# Refining a minibinder against an ASCH domain protein

A phenylalanine in a loop of the target, together with nearby leucines and an isoleucine, formed a hydrophobic pocket that held the binder's last residue. The target was an ASCH domain-containing protein from Thermoprotei, and the binder was an 89-residue miniprotein.

Target sequence: MLKRLVFKLDYAGKILSGEKVTTIRMHASVREGDIVEVYVGHARVGKALITRVVKKRLSEVSDEEARLDGFRSREELIRALGKIYGKKRVEGDPEVYIIEFKLL

Starting binder: GKSETDYYVPVTVKDKNGKPQTYLAEVEVPDDPDEKADIYPTNLTGDEPPSDKMAKEIMKLTKEQLKKEGINVEFPEDQDPDDMFQAQI

A model of the two together, with the target as the first chain:
């Protein structure tokens, strides 16, 4: 069974247009070279090649990496994470995975 | 990575206001049957992490659904839901 990358419906446009080519998560089981199924919500929209998986501290995520993730800047990415996880967890400088993918 | 099999189980639970929230539970089942499985729910309908009560229900419903599919798992019972929850940015 192929692994899956599952996204919220909000990201469908950015993923399909190529604006969002990464996903940033605090956990990842996928590895570079994996072929995965891509879901948006419950809908399978295709497959992707995982082209890179990088683990780093949130403080090390750059503006460029944030833009590849579909945000305008690192500050916008951090604000979004803070709304979801709370300021305490974001200020703890957690490790994140940056998962780069290419739709097939 | 560890040697494991991943499952993806959608579950719907109600939040404290009675509103349904659908989570996708990514379940990572180790090849070693003596090891416990890991569960990483992601909220598909919103951004909020599950409450303690919601997290327990998510684990229960996920375990029940996997059992119907012939997959028996045990999850760590002392996990902090805030450490389990995954936001997909």
């Amino acid at each position: 069974m192929l692994k899956r990358l599952v996204f919220k419906l909000d990201y469908a446009g950015k993923i399909l247009s190529g604006e969002k080519v990464t996903t940033i998560r605090m956990h990842a089981s996928v590895r570079e070279g994996d072929i995965v199924e891509v879901y948006v919500g419950h809908a399978r929209v295709g497959k992707a090649l995982i082209t890179r998986v990088v683990k780093k501290r949130l403080s090390e995520v750059s503006d460029e990496e944030a833009r590849l993730d579909g945000f305008r800047s690192r500050e916008e990415l951090i604000r979004a994470l803070g709304k979801i996880y709370g300021k305490k967890r974001v200020e703890g400088d957690p490790e994140v995975y940056i998962i780069e993918f290419k739709l097939l | 990575g560890k040697s494991e099999t991943d499952y993806y189980v959608p579950v719907t639970v109600k939040d404290k206001n009675g509103k349904p929230q659908t989570y996708l539970a990514e379940v990572e089942v180790p090849d070693d049957p003596d090891e416990k499985a890991d569960i990483y729910p992601t909220n598909l309908t919103g951004d909020e992490p599950p409450s303690d009560k919601m997290a327990k229900e998510i684990m229960k419903l996920t375990k029940e659904q996997l059992k119907k599919e012939g997959i028996n798992v045990e999850f760590p019972e002392d996990q902090d839901p805030d450490d389990m929850f995954q936001a997909q940015i």

The binder's strands lay against target K3, R4, V6, H27 and S29, while its C-terminal tail ran past target I84 and Y85 to the pocket around target F71. All structures and outcomes here were computed, and none was tested experimentally.

Each step mutated the parent, meaning the best design up to that point. Residues belong to the binder unless marked as the target's.

## Step 1. K2→Y, E4→R and D47→E

Loop residue D47 formed a salt bridge with target K8 and rested against target I84, whereas K2 and E4 only grazed the surface. The triple mutant ranked far lower and had no reliable pose. Arginine near target K3, or a longer acid at position 47, may have upset the charge pairing, but the effects could not be separated.

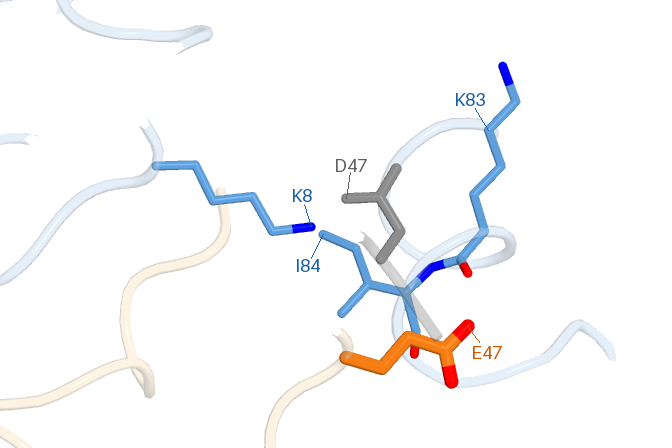
D47→E beside target K8, K83 and I84, with the old side chain gray, the new one orange and target residues blue. Dashes in these pictures mark polar contacts in a single prediction; a bond that most other predictions lack is treated as absent in the text.

## Step 2. Y40→L

Y40, on the third strand, lay against target H27. With leucine there, predicted binding was far weaker. The binder could no longer be placed with confidence, suggesting that the histidine needed a broad aromatic partner.

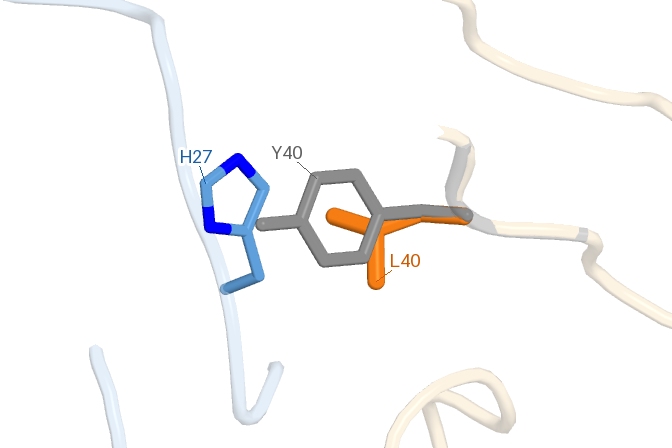
Y40→L, laid onto the parent's pose, beside target H27.

## Step 3. T42→Q

On the same strand, T42 had no consistent contact with the target. The glutamine variant scored above the starting design and became the parent. Q42 brushed target V6 and R25, and the backbone of F85 gained a hydrogen bond to target Y85. The longer side chain may have helped seat the tail indirectly.

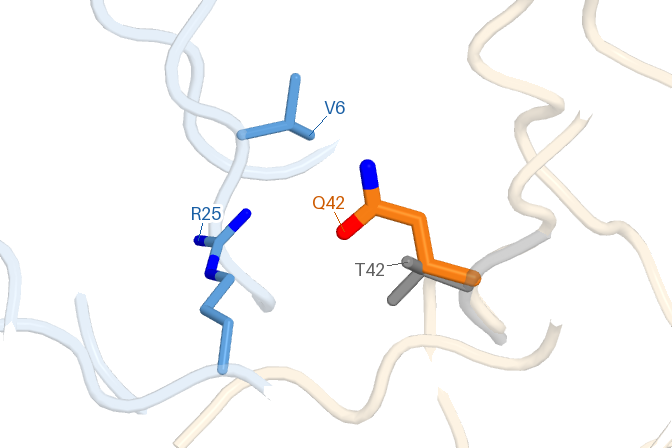
T42→Q near target V6 and R25.

## Step 4. I89→L

Terminal I89 nestled among target F71, L77, L81 and I84, its backbone hydrogen-bonded to target K20, T23 and I24. Leucine ranked about level, so the parent stayed. L89 kept these contacts except that with target I84, and the pocket apparently accepted either isomer.

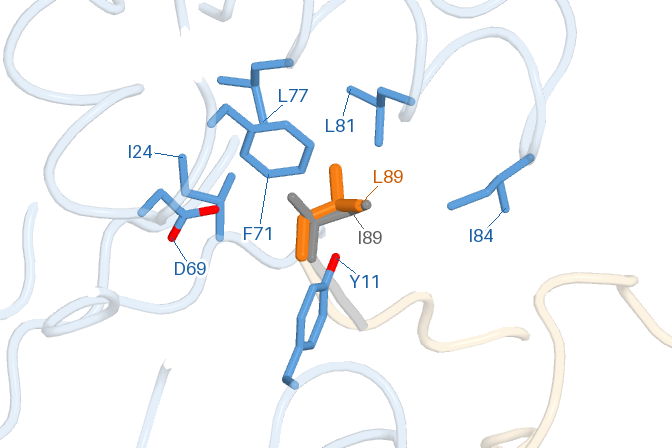
I89→L among target Y11, I24, D69, F71, L77, L81 and I84.

## Step 5. P49→M, N72→D and I89→L

Two loop mutations accompanied the same pocket substitution. P49 had only skimmed target I84, and N72 had no lasting target contact. This combination ranked higher and was carried forward whole. M49 packed against target Y85, L89 added side-chain contact with target I24, and D72 remained unengaged. Since leucine alone had been neutral, methionine's flexible, nonpolar reach was a plausible cause, though it was not isolated here.

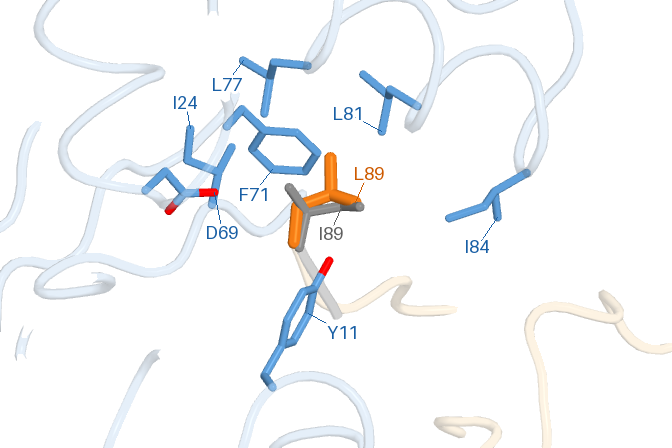
I89→L in the pocket around target I24, F71, L77 and L81.

## Step 6. Q86→D

In the tail, Q86 leaned on target H27 and hydrogen-bonded to its backbone. Aspartate was inferior by the score. D86 instead touched target R25 and bonded to the backbone of target M26, while Q88 lost contacts with target K8 and Y11. A shorter side chain without an amide donor probably shifted the tail.

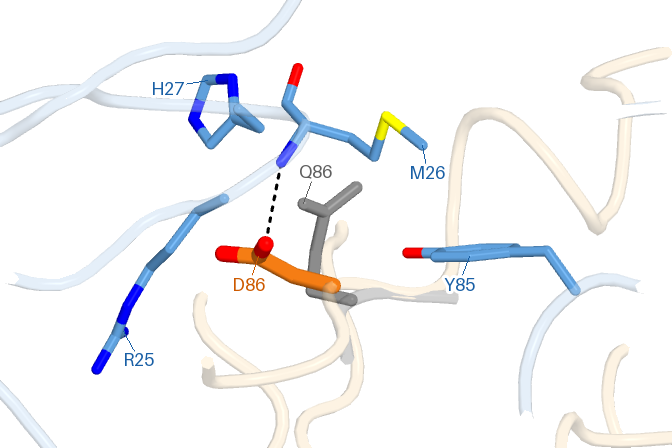
Q86→D beside target R25, M26, H27 and Y85.

## Step 7. A87→S

A87 sat against target I84 and Y85, with a backbone hydrogen bond to the tyrosine. The serine variant was less likely to bind, by the model. S87 retained those contacts, but the tail lost backbone hydrogen bonds to target Y11 and K20. A hydroxyl may have fitted poorly on this largely nonpolar surface.

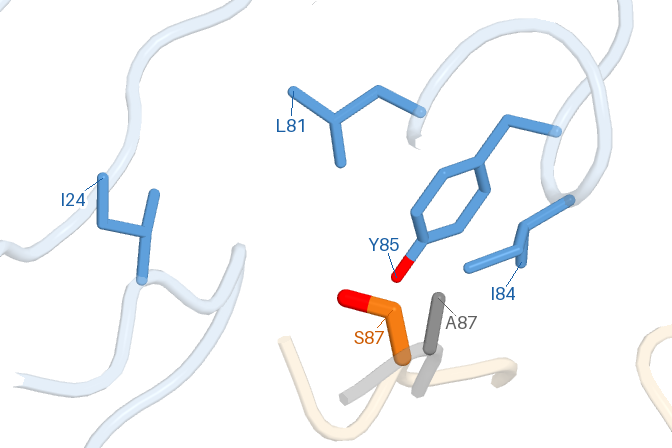
A87→S among target I24, L81, I84 and Y85.

## Step 8. N43→H, D82→A and Q88→N

Of these loop residues, N43 grazed target K8, and the backbone of D82 bonded to target R89. Q88 touched target F7, K8 and R25 and hydrogen-bonded to target K8 and Y11. Predicted binding was stronger after the mutations, and this design became the parent.

N88 hydrogen-bonded to target R25 and to the backbone of target V6 and K8. A82 lay against target R89, which gained a salt bridge with D80, while H43 stayed peripheral. Either the shorter amide's fit or the new charge pair could have contributed.

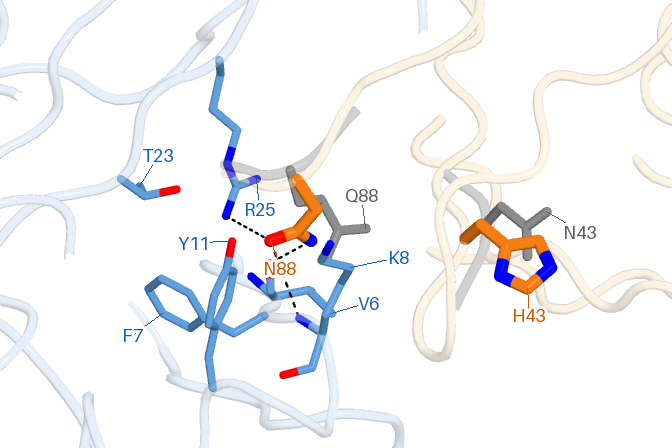
Q88→N and N43→H near target V6, F7, K8, Y11, T23 and R25.

## Step 9. L44→E, D80→V and L89→Q

Loop residue L44 touched target V6 and G41 and paired backbones with target L9. D80 bridged to target R89, and L89 filled the pocket. The mutant scored far below the parent. E44 moved to target H42, V80 lost the salt bridge, and Q89 traded the pocket's nonpolar contacts for target Y11. Making two hydrophobic anchors polar was probably costly, although the lost charge could also have mattered.

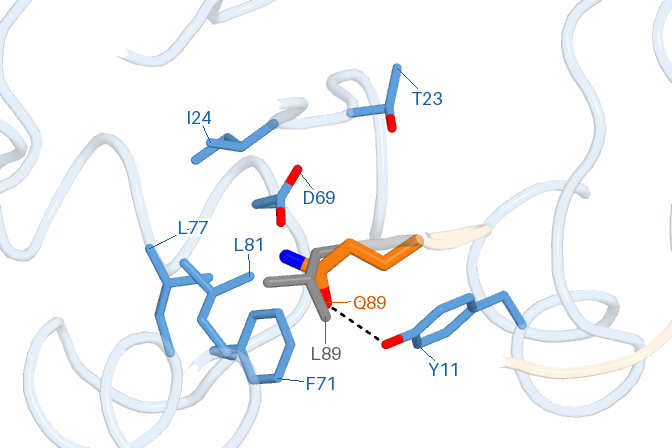
L89→Q among target Y11, T23, I24, F71, L77 and L81.

## Step 10. Y8→E, E26→I and F85→I

On the strands, Y8 lay along target K3 and R4, bonding to the latter's backbone, and E26 hydrogen-bonded to target S29. In the tail, F85 covered target I84 and Y85. Replacing all three made binding far less likely, by the model, and no dependable pose emerged. Losing two aromatic surfaces was a reasonable explanation, but no single mutation could be blamed.

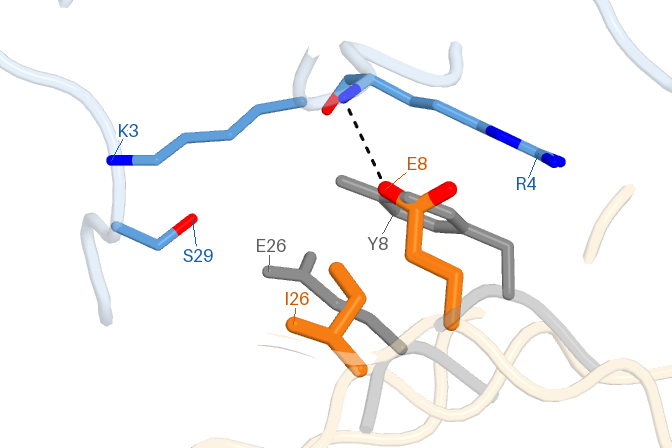
Y8→E and E26→I near target K3, R4 and S29.

## Step 11. M49→S

M49 spanned target I84 and Y85 in the parent. Serine ranked far lower. It scarcely reached target I84 and lost the tyrosine altogether, supporting the inference that this helical patch rewarded nonpolar coverage.

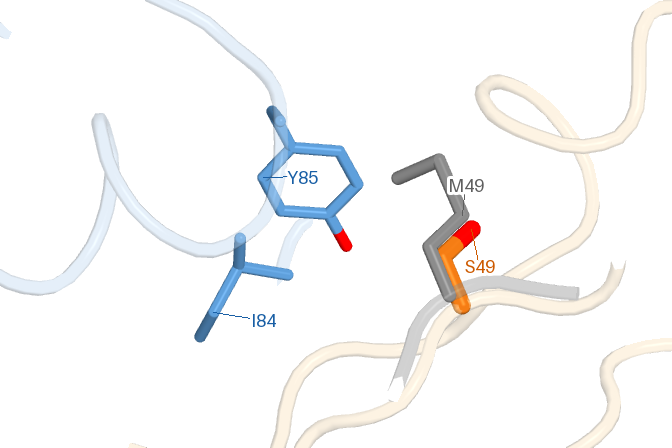
M49→S beside target I84 and Y85.

## Step 12. P10→T

P10, on the first strand, made glancing contact with target H42. Threonine left predicted binding essentially unchanged and was not kept. T10 packed against that histidine, and Q42 replaced N88 as a hydrogen-bond partner of target R25, apparently with no net benefit.

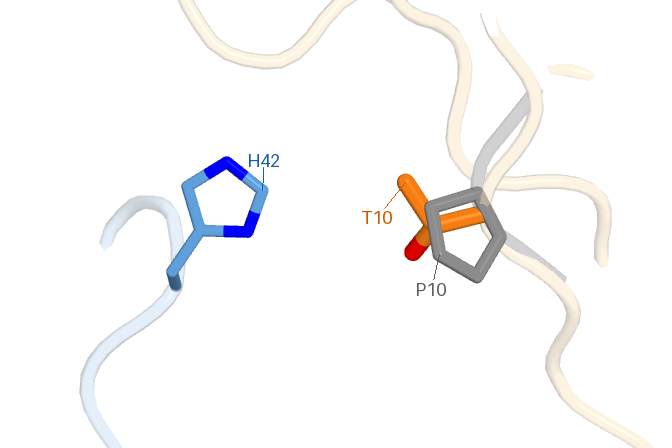
P10→T beside target H42.

## Step 13. D38→R, D47→N and M49→P

D38, on the third strand, had no regular target partner. D47 paired with target K8, and M49 covered target I84 and Y85. The variant scored below the parent. R38 remained unengaged, N47 touched target K8 without a salt bridge, and P49 reached only target I84. D80 and A82 also lost contacts with target R89. Reduced charge pairing and nonpolar coverage may both have contributed.

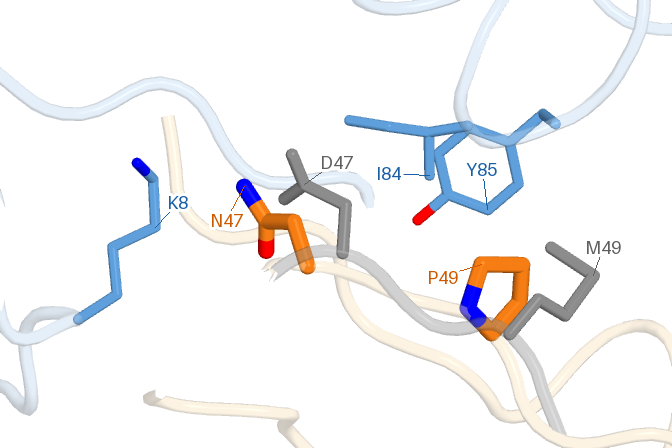
D47→N and M49→P near target K8, I84 and Y85.

## Step 14. L24→I, Y40→T and A87→S

L24, on the second strand, touched target V6; Y40 packed and hydrogen-bonded with target H27; and A87 met target I84 and Y85. The mutant was far inferior by the score. S87 kept its contacts, but the binder's I24 disengaged, T40 hardly reached target H27, and E28 lost that histidine too. This agreed with steps 2 and 7, without revealing each mutation's share.

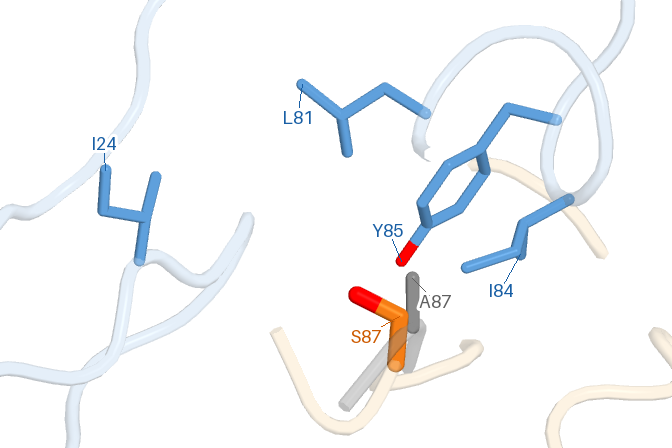
A87→S beside target I24, L81, I84 and Y85.

## Step 15. E26→N

E26, on the second strand, hydrogen-bonded to target S29. Asparagine scored about the same, and the parent was retained. N26 bonded to the same serine, suggesting that a neutral polar group sufficed.

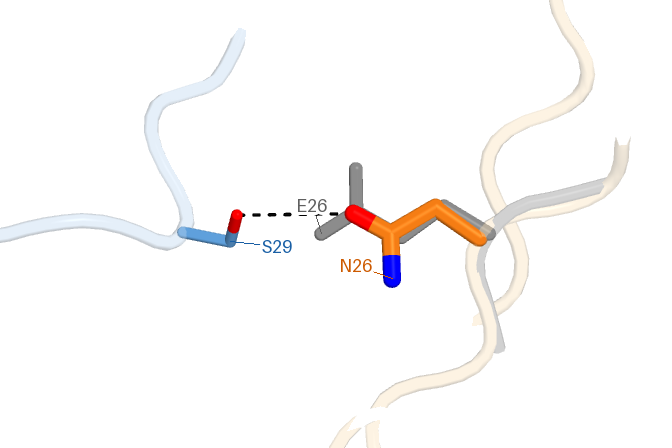
E26→N beside target S29.

## Step 16. L44→V, M49→R and L89→F

L44 rested on target V6 and G41, M49 on target I84 and Y85, and L89 on target I24, F71 and L81. Predicted binding became far weaker. V44 preserved its contacts, but R49 left the nonpolar patch and approached target R89, which lost its salt bridge with D80. F89 occupied the pocket without the backbone bond to target I24. Charge repulsion and the bulkier ring were both plausible causes.

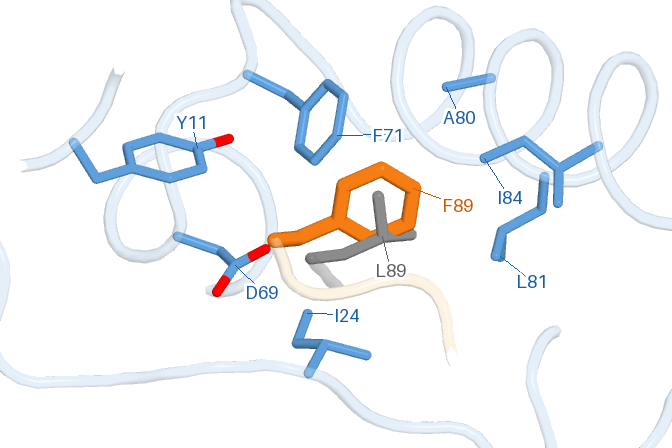
L89→F among target I24, F71, A80, L81 and I84.

## Step 17. Q86→D

In the current parent, Q86 touched target R25 and H27 and bonded to the backbone of target M26 and H27. Aspartate ranked lower, as in step 6. D86 retained only contact with target R25, and N88 lost its packing against target F7 and K8. The repeated result suggested that glutamine helped position the neighboring tail.

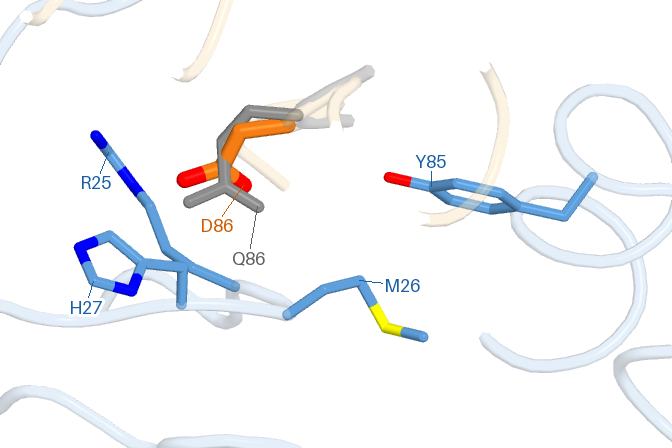
Q86→D near target R25, M26, H27 and Y85.

## The final design and the target's preferences

The best design came from step 8. It carried T42→Q, N43→H, P49→M, N72→D, D82→A, Q88→N and I89→L, ranked far higher than the start, and had a confidently predicted interface.

Final binder: GKSETDYYVPVTVKDKNGKPQTYLAEVEVPDDPDEKADIYPQHLTGDEMPSDKMAKEIMKLTKEQLKKEGIDVEFPEDQDPADMFQANL

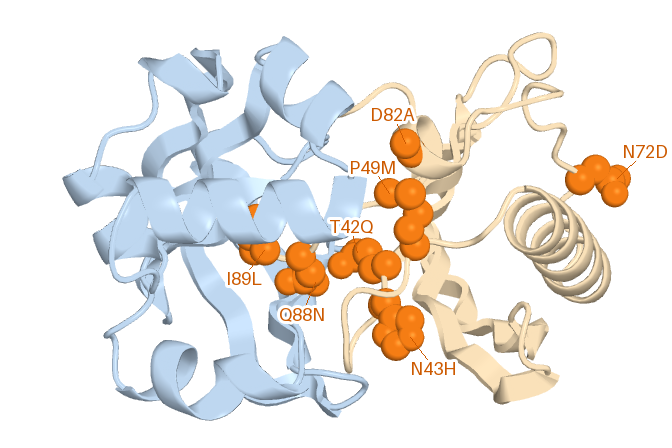
The final complex, with the target pale blue, the binder pale orange and side chains that differ from the start as orange spheres.

The predictions favored a closely fitted tail: leucine or isoleucine at 89 in the pocket around target F71, alanine at 87, and glutamine at 86 to reach the target backbone. Elsewhere they favored methionine at 49 over target I84 and Y85, tyrosine at 40 against target H27, and glutamine at 42. Support for aromatic Y8 and F85, nonpolar L44, the amide of N88, and acidic D47 and D80 facing target K8 and R89 came only from combined mutations.

Position 10 tolerated threonine, and position 26 asparagine. The predictions disfavored removing the ring at 40, serine at 49 or 87, and aspartate at 86. Less certainly, they argued against positive charge near target R89 and a polar or bulky side chain in the pocket.